Client: The target is holo-[acyl-carrier-protein] synthase from Actinomycetota. The site is a largely hydrophobic stretch of beta sheet with charged residues at its edge.

Target sequence: MNDGVGIDLMDVDRLAAALARRPGLRDRLFRRTEHTSEAGEPRAVRSLAARFCAKEAVTKALRLDAFRPLEIEVVGDGGPPSVRLHGAAAARARELDVSVVISLTHERRSAAAVAWAVRAPRVTA

Starting minibinder, 79 residues: RVVRVGASEGPTRTVRIAAESPEEAAAAIAAAVIRFARRNREDRRNRVTTIRFELYYRRDGGERHIPVTFEMSLDDDDD

Computed backbone of the complex, before any changes:
Amino acid sequence: MNDGVGIDLMDVDRLAAALARRPGLRDRLFRRTEHTSEAGEPRAVRSLAARFCAKEAVTKALRLDAFRPLEIEVVGDGGPPSVRLHGAAAARARELDVSVVISLTHERRSAAAVAWAVRAPRVTA
Amino acid sequence: RVVRVGASEGPTRTVRIAAESPEEAAAAIAAAVIRFARRNREDRRNRVTTIRFELYYRRDGGERHIPVTFEMSLDDDDD
Repeated sequence: MNDGVGIDLMDVDRLAAALARRPGLRDRLFRRTEHTSEAGEPRAVRSLAARFCAKEAVTKALRLDAFRPLEIEVVGDGGPPSVRLHGAAAARARELDVSVVISLTHERRSAAAVAWAVRAPRVTA
Repeated sequence: RVVRVGASEGPTRTVRIAAESPEEAAAAIAAAVIRFARRNREDRRNRVTTIRFELYYRRDGGERHIPVTFEMSLDDDDD
């Protein structure tokens, strides 16, 4: 069975413009835990764009039938980021018997993320 | 870890990644994607529109490298 890989790339300014234009959009895309760093500082828009890309990448990697960004929570600020899945996304990961690994990155104008649905290691020893 | 850019002059680049974990592989893929996105912005003459990834990593907790091949389009005419 193939491991699922999802990749997404987006323009940071496109997200910034959308958030500025649409009140409430940020809460529709991100959980409260994703709005601020562990230090309590608001996340920069480039960091939010990378997290948005991660949600899209996970959706592709799990072949979900709809984009439900609040079901894909990006966690971790002091080390490599990870995802916490909820709802239908969590159910699909359980059905496929996979864990999801992500990596995200950004630079001044672009953000990107990769998601990889990896079969859980077997404990055979 | 070896990351190689493939054959050179067309709009498709092959990136070969050897990684020891899915986390390393994901990071290497993300780095390549962002590197080509930046390069395309800075050099509009020689745009890369497709990245073909050939990924080799351990599977089943072992010594085995299993190639995974996939492509990503960078050709995004709408901003």

Consultant: Every structure and binding outcome here is computed rather than measured.

Client: Binder Y57, on strand 3, rests against target W116. Does the Y57K variant bind more tightly than the starting design?

Consultant: No, it is predicted to bind about as tightly, so the start stays. Lysine makes no lasting contact, which suggests that the tyrosine's contribution is dispensable.

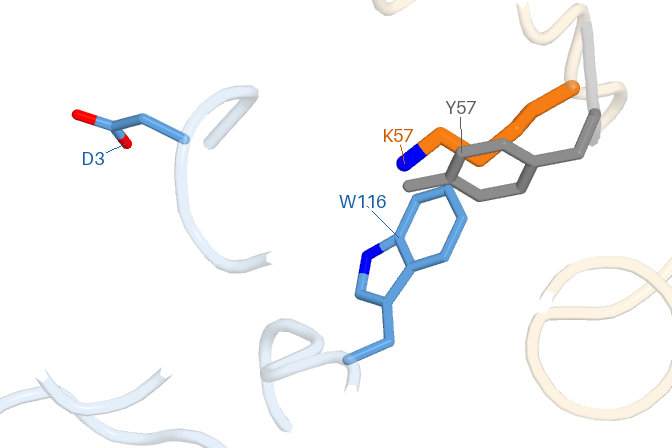
Y57K near target D3 and W116, with the old side chain gray, the new one orange and target residues blue. The close-ups each come from a single predicted structure, whose polar contacts are dashed; the description keeps to bonds found in a majority of the models.

Client: I34R replaces a helix 1 residue lying against target T105, E107, S110 and A111. True or false: variant and start bind about equally?

Consultant: False; predicted binding is far worse, and no reliable bound arrangement emerges. A long, charged side chain probably cannot fit where isoleucine nestles, even with acidic E107 nearby.

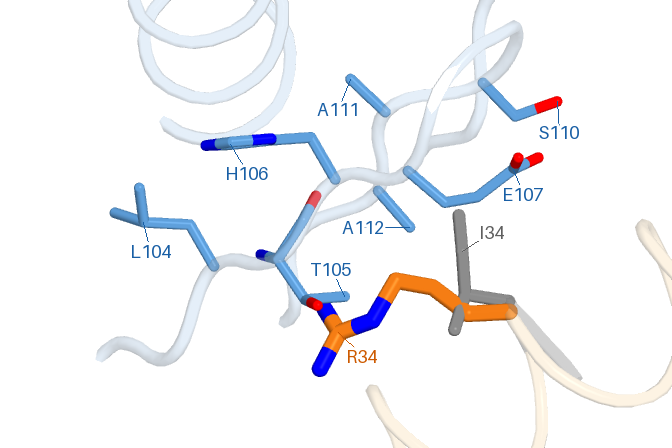
I34R overlaid on the earlier pose, beside target T105, E107, S110 and A111.

Client: Binder R38 grazes target E107, and binder L55 leans on target W116. Is binding preserved, improved or reduced by R38H with L55D?

Consultant: Reduced, in the prediction. H38 sits against E107, D55 loses W116, and binder R41 switches its salt bridge from target E107 to D11. Trading a hydrophobic contact for a charge may be the cost, but neither mutation is isolated.

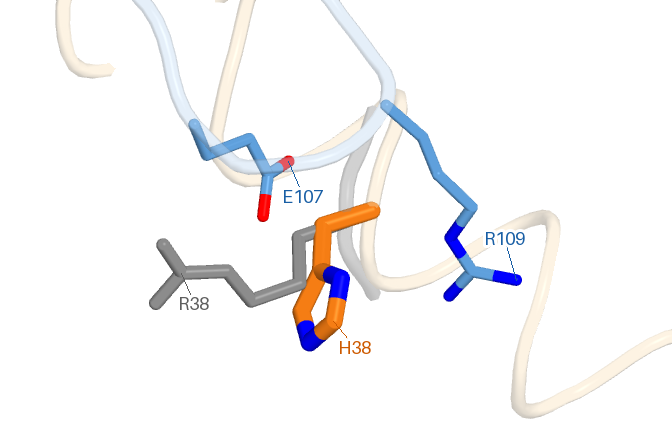
R38H with target E107 and R109.

Client: Does L55V alone, shortening that strand 3 neighbor of target W116, hurt or help?

Consultant: It helps predicted binding and gives the best design so far. Valine keeps the W116 contact, and binder I29 and V68 now reach that ring too. Valine suits strands, and its smaller size may let its neighbors close in.

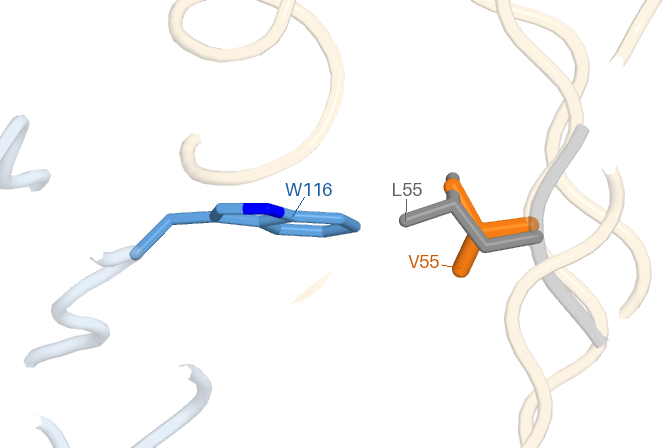
L55V with target W116.

Client: With L55V carried forward, consider A26M, at a helix alanine touching target V114. Does the binder attach better?

Consultant: No, it is predicted to attach far less well. Methionine reaches target V101, I102, S103, V114 and W116, but binder P22, E23 and I29 lose their respective contacts with target V118, V101 and W116. The extra bulk probably props the helix away from the sheet.

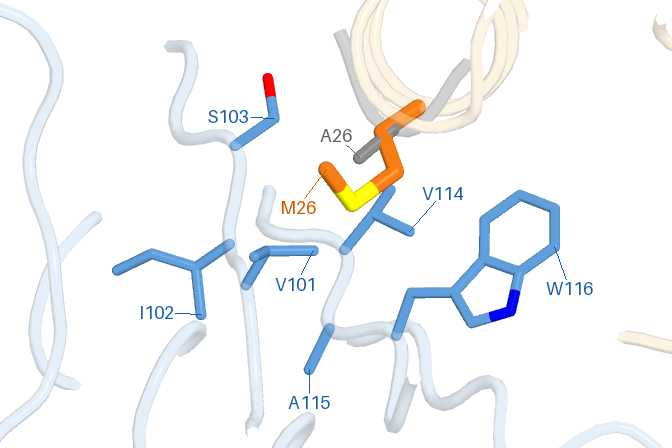
A26M among target V101, I102, S103, V114 and W116.

Client: Binder A26 meets target V114, while binder I29 meets both V114 and W116. Good or bad for binding: A26R with I29V?

Consultant: Very bad, as modelled, with no dependable placement of the binder. Crowding at position 26 would fit the methionine result, although shortening I29 may also matter.

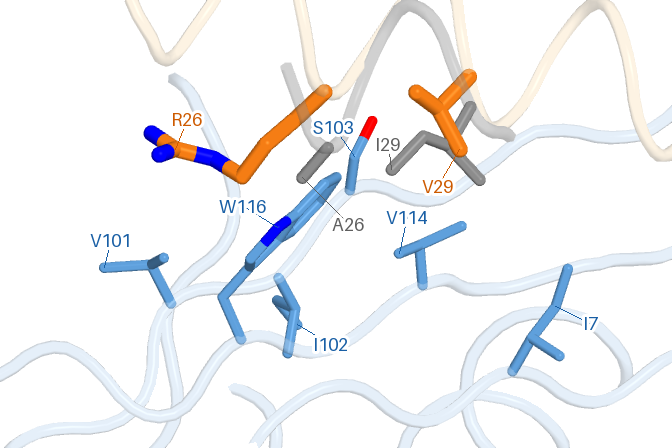
A26R and I29V with target I7, V101, V114 and W116.

Client: V3R changes a strand 1 residue with no regular target contact. Does it bind more tightly than the best design so far?

Consultant: No, the expected binding is about the same, and the mutation is dropped. Arginine makes no regular contact either, presumably because this position lies outside the interface.

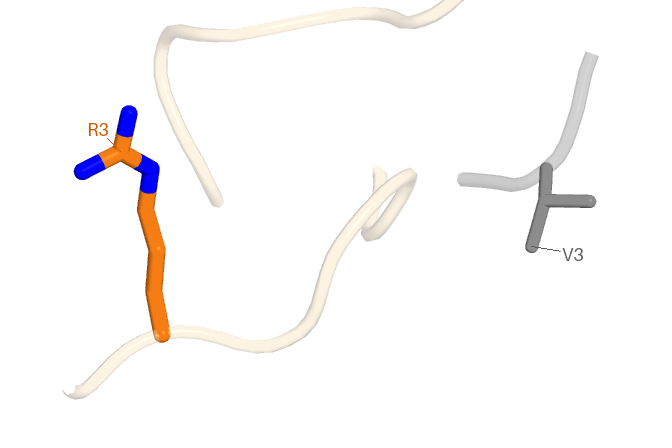
V3R with the old binder overlaid on the new pose and no target residue close enough to draw.

Client: Binder V33 touches target L9, while D78 in the binder's tail has no stable partner. True or false: V33R with D78E leaves binding about equal?

Consultant: False; computed binding is far worse, and the bound position is uncertain. Forcing a charge against hydrophobic L9 is the likelier cause, though the mutations come together.

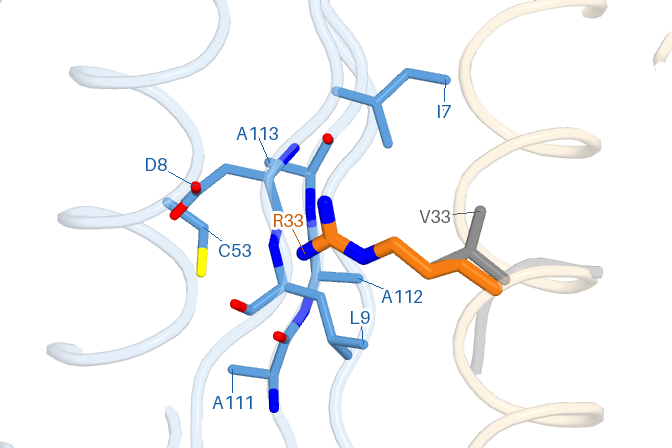
V33R overlaid on the earlier pose, near target I7, D8, L9 and A112.

Client: Binder E23, early in the helix, lies against target V101. Does E23M preserve, improve or reduce binding?

Consultant: Predicted binding is preserved, so E23 stays. Methionine only brushes target P80 and V101, while binder P22 gains target W116 and binder F53 settles against target I7. The negative charge seems unnecessary here.

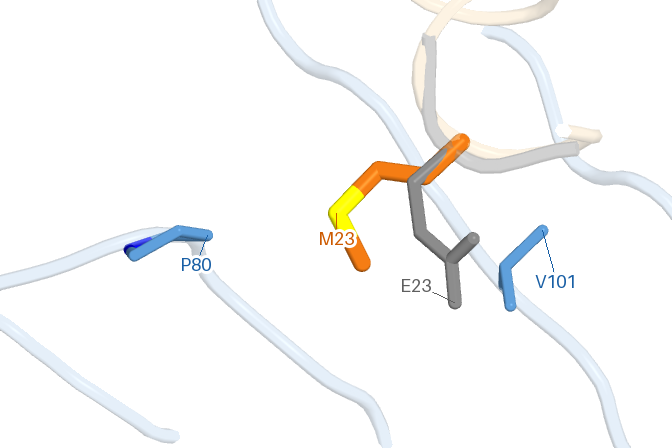
E23M with target P80 and V101.

Client: Binder F70, on strand 4, covers target V5 and I7. Say whether F70N hurts or helps.

Consultant: It hurts predicted binding. Asparagine hydrogen-bonds to the V5 backbone, and binder F53 gains closer contact with I7. These apparently fail to make up for the packing lost at position 70.

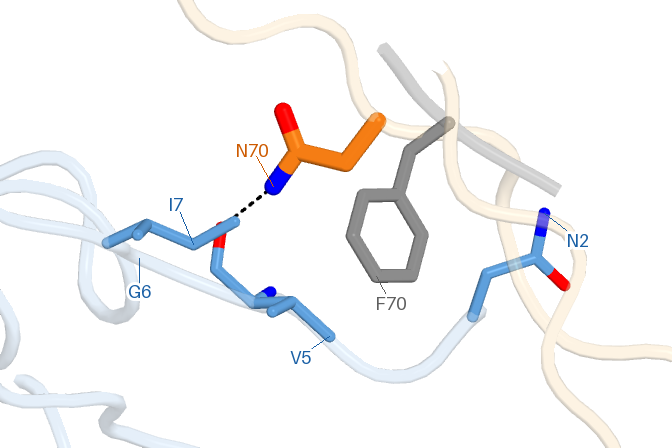
F70N with target N2, V5, G6 and I7.

Client: Binder E23 contacts target V101, and binder A27 skims target S103. After E23H with A27S, does the binder attach better?

Consultant: No, it is expected to attach about as before, and neither is kept. Histidine retains V101, and serine hydrogen-bonds to S103. That bond may merely replace bonds to water.

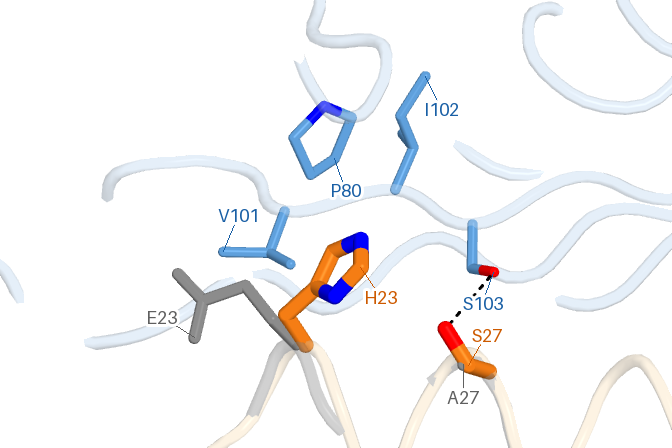
E23H and A27S with target P80, V101, I102 and S103.

Client: Binder F53 lightly touches target I7, and binder D78 has no lasting contact. Good or bad: F53Q with D78S?

Consultant: Bad, by a large predicted margin. Neither new residue holds on to the target. So small a contact loss hardly explains this; F53 might support the binder's own core, but its effect is not isolated.

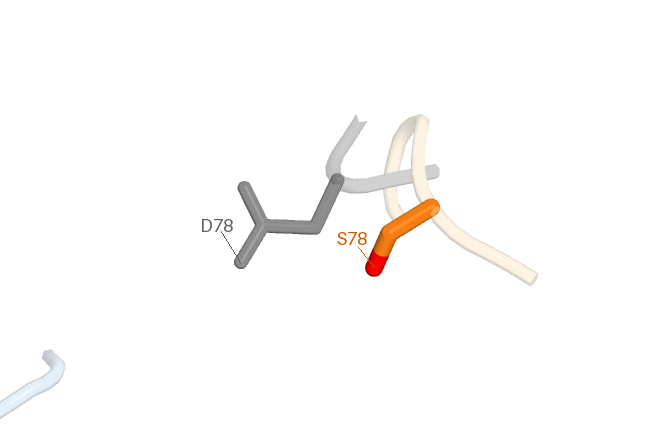
D78S with the old binder overlaid on the new pose and no target residue within drawing range.

Client: Binder A25 sits against target W116, and binder F70 against target V5 and I7. Does A25F with F70M bind more tightly than the best design so far?

Consultant: No, far less tightly, by prediction. F25 touches V5 and W116, and M70 keeps V5 and I7. Despite some gains elsewhere, binder I29, V55 and V68 all lose W116. The new ring may displace them, though F70M could share the blame.

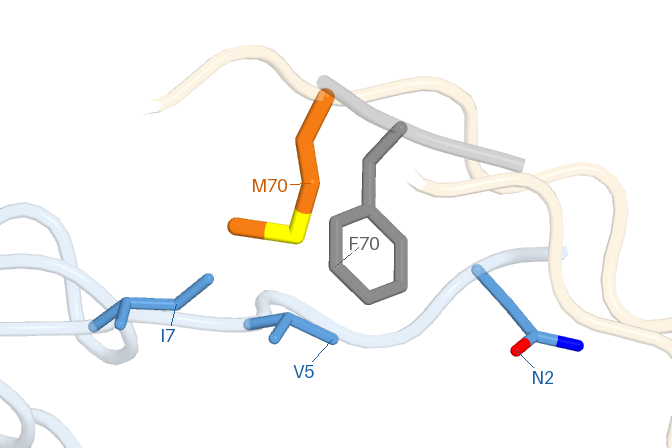
F70M with target N2, V5 and I7.

Client: E23R reverses the charge beside target V101. True or false: it binds about as well as the best design so far?

Consultant: True, as computed, so it is not adopted. Arginine lies against target P80 and V101 and hydrogen-bonds to the backbone of target P81 and I102, while binder Y57 bonds to target D3. Competition from water may limit what these bonds add.

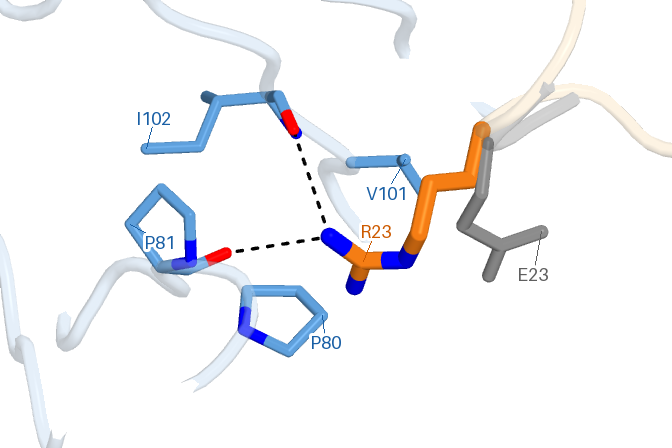
E23R with target P80, P81, V101 and I102.

Client: F70S removes the ring lying on target V5 and I7. Is binding preserved, improved or reduced?

Consultant: Preserved, in the prediction, and F70 stays. Serine still touches I7, and binder P22, F53 and M72 pick up target W116, I7 and L9, respectively. The ring therefore seems optional; serine may permit a repacking that asparagine does not.

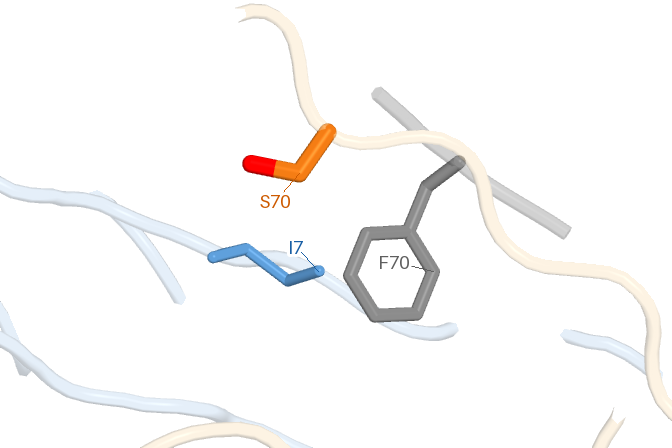
F70S near target I7, with the old binder overlaid on the new pose.

Client: Neither binder P67, on strand 4, nor binder D79, at the tail's end, contacts the target steadily. Does P67E with D79Q hurt or help?

Consultant: It helps predicted binding greatly, making this the best design so far. E67 has no stable target partner, and Q79 only grazes target E56. Elsewhere, binder P22 and I66 gain target W116 as binder I29 and V68 lose it; binder F53 gains target I7, and binder F70 loses target V5.

Direct contacts do not explain the gain. Proline lacks a backbone hydrogen-bond donor, so replacing it may let the strand settle better, but neither mutation can take sole credit.

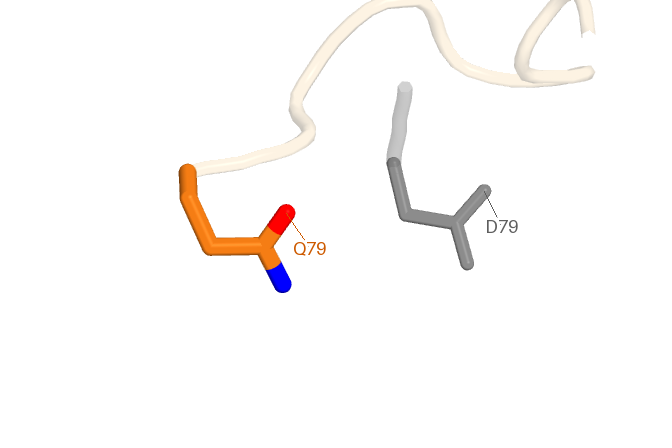
D79Q with the old binder overlaid on the new pose and no target residue near enough to show.

Client: Keeping that pair, D78N neutralizes a tail residue with no regular target contact. Does the binder attach better?

Consultant: No, modelled binding is about as before, so D78 stays. Asparagine also finds no lasting partner, suggesting that this charge matters little.

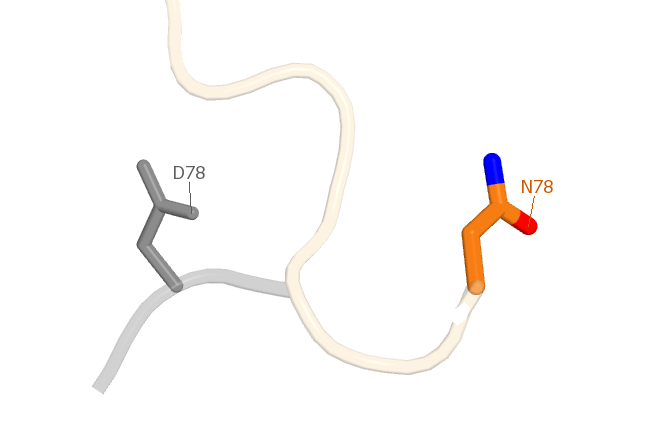
D78N with the old binder overlaid on the new pose and no target residue close enough to appear.

Client: Which design is best overall?

Consultant: The one carrying L55V, P67E and D79Q. It is predicted to bind far better than the start, with a confidently modelled interface.

Final sequence: RVVRVGASEGPTRTVRIAAESPEEAAAAIAAAVIRFARRNREDRRNRVTTIRFEVYYRRDGGERHIEVTFEMSLDDDDQ

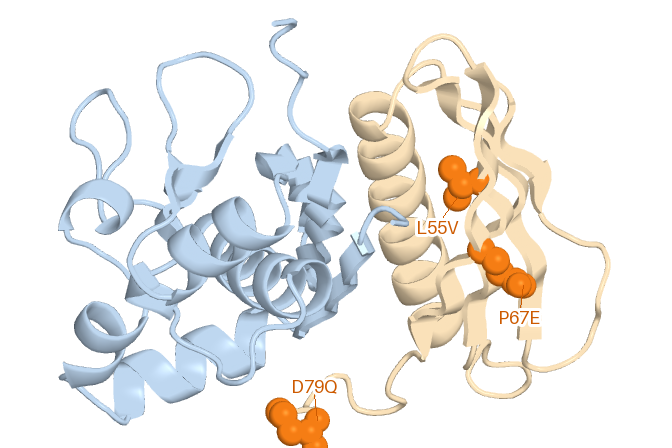
The final complex, with the target pale blue, the binder pale orange and the side chains from L55V, P67E and D79Q as orange spheres.

Client: What does this target want from a binder?

Consultant: The predictions favor a hydrophobic helix face lying close to the sheet. Small A25 and A26 meet target W116 and V114, I29 meets target I7 and V114, V33 and A37 cover target L9, and I34 fits beside target T105 and A111. At the edges, binder R41 and R59 form salt bridges with target E107 and D3.

On the binder's strands, they favor compact, hydrophobic V55 alongside I66 at target W116, with F53, V68 and F70 around target I7. Binder E67 and the tail's Q79 are favored as a pair, while positions 3, 23, 57 and 78 tolerate some change.

They argue against bulk at binder position 26, arginine at 34 and asparagine at 70. Paired mutations also cast doubt on bulk at 25, charge at 33 or 55, and a polar residue at 53. Extra contacts or hydrogen bonds alone do not ensure better predicted binding.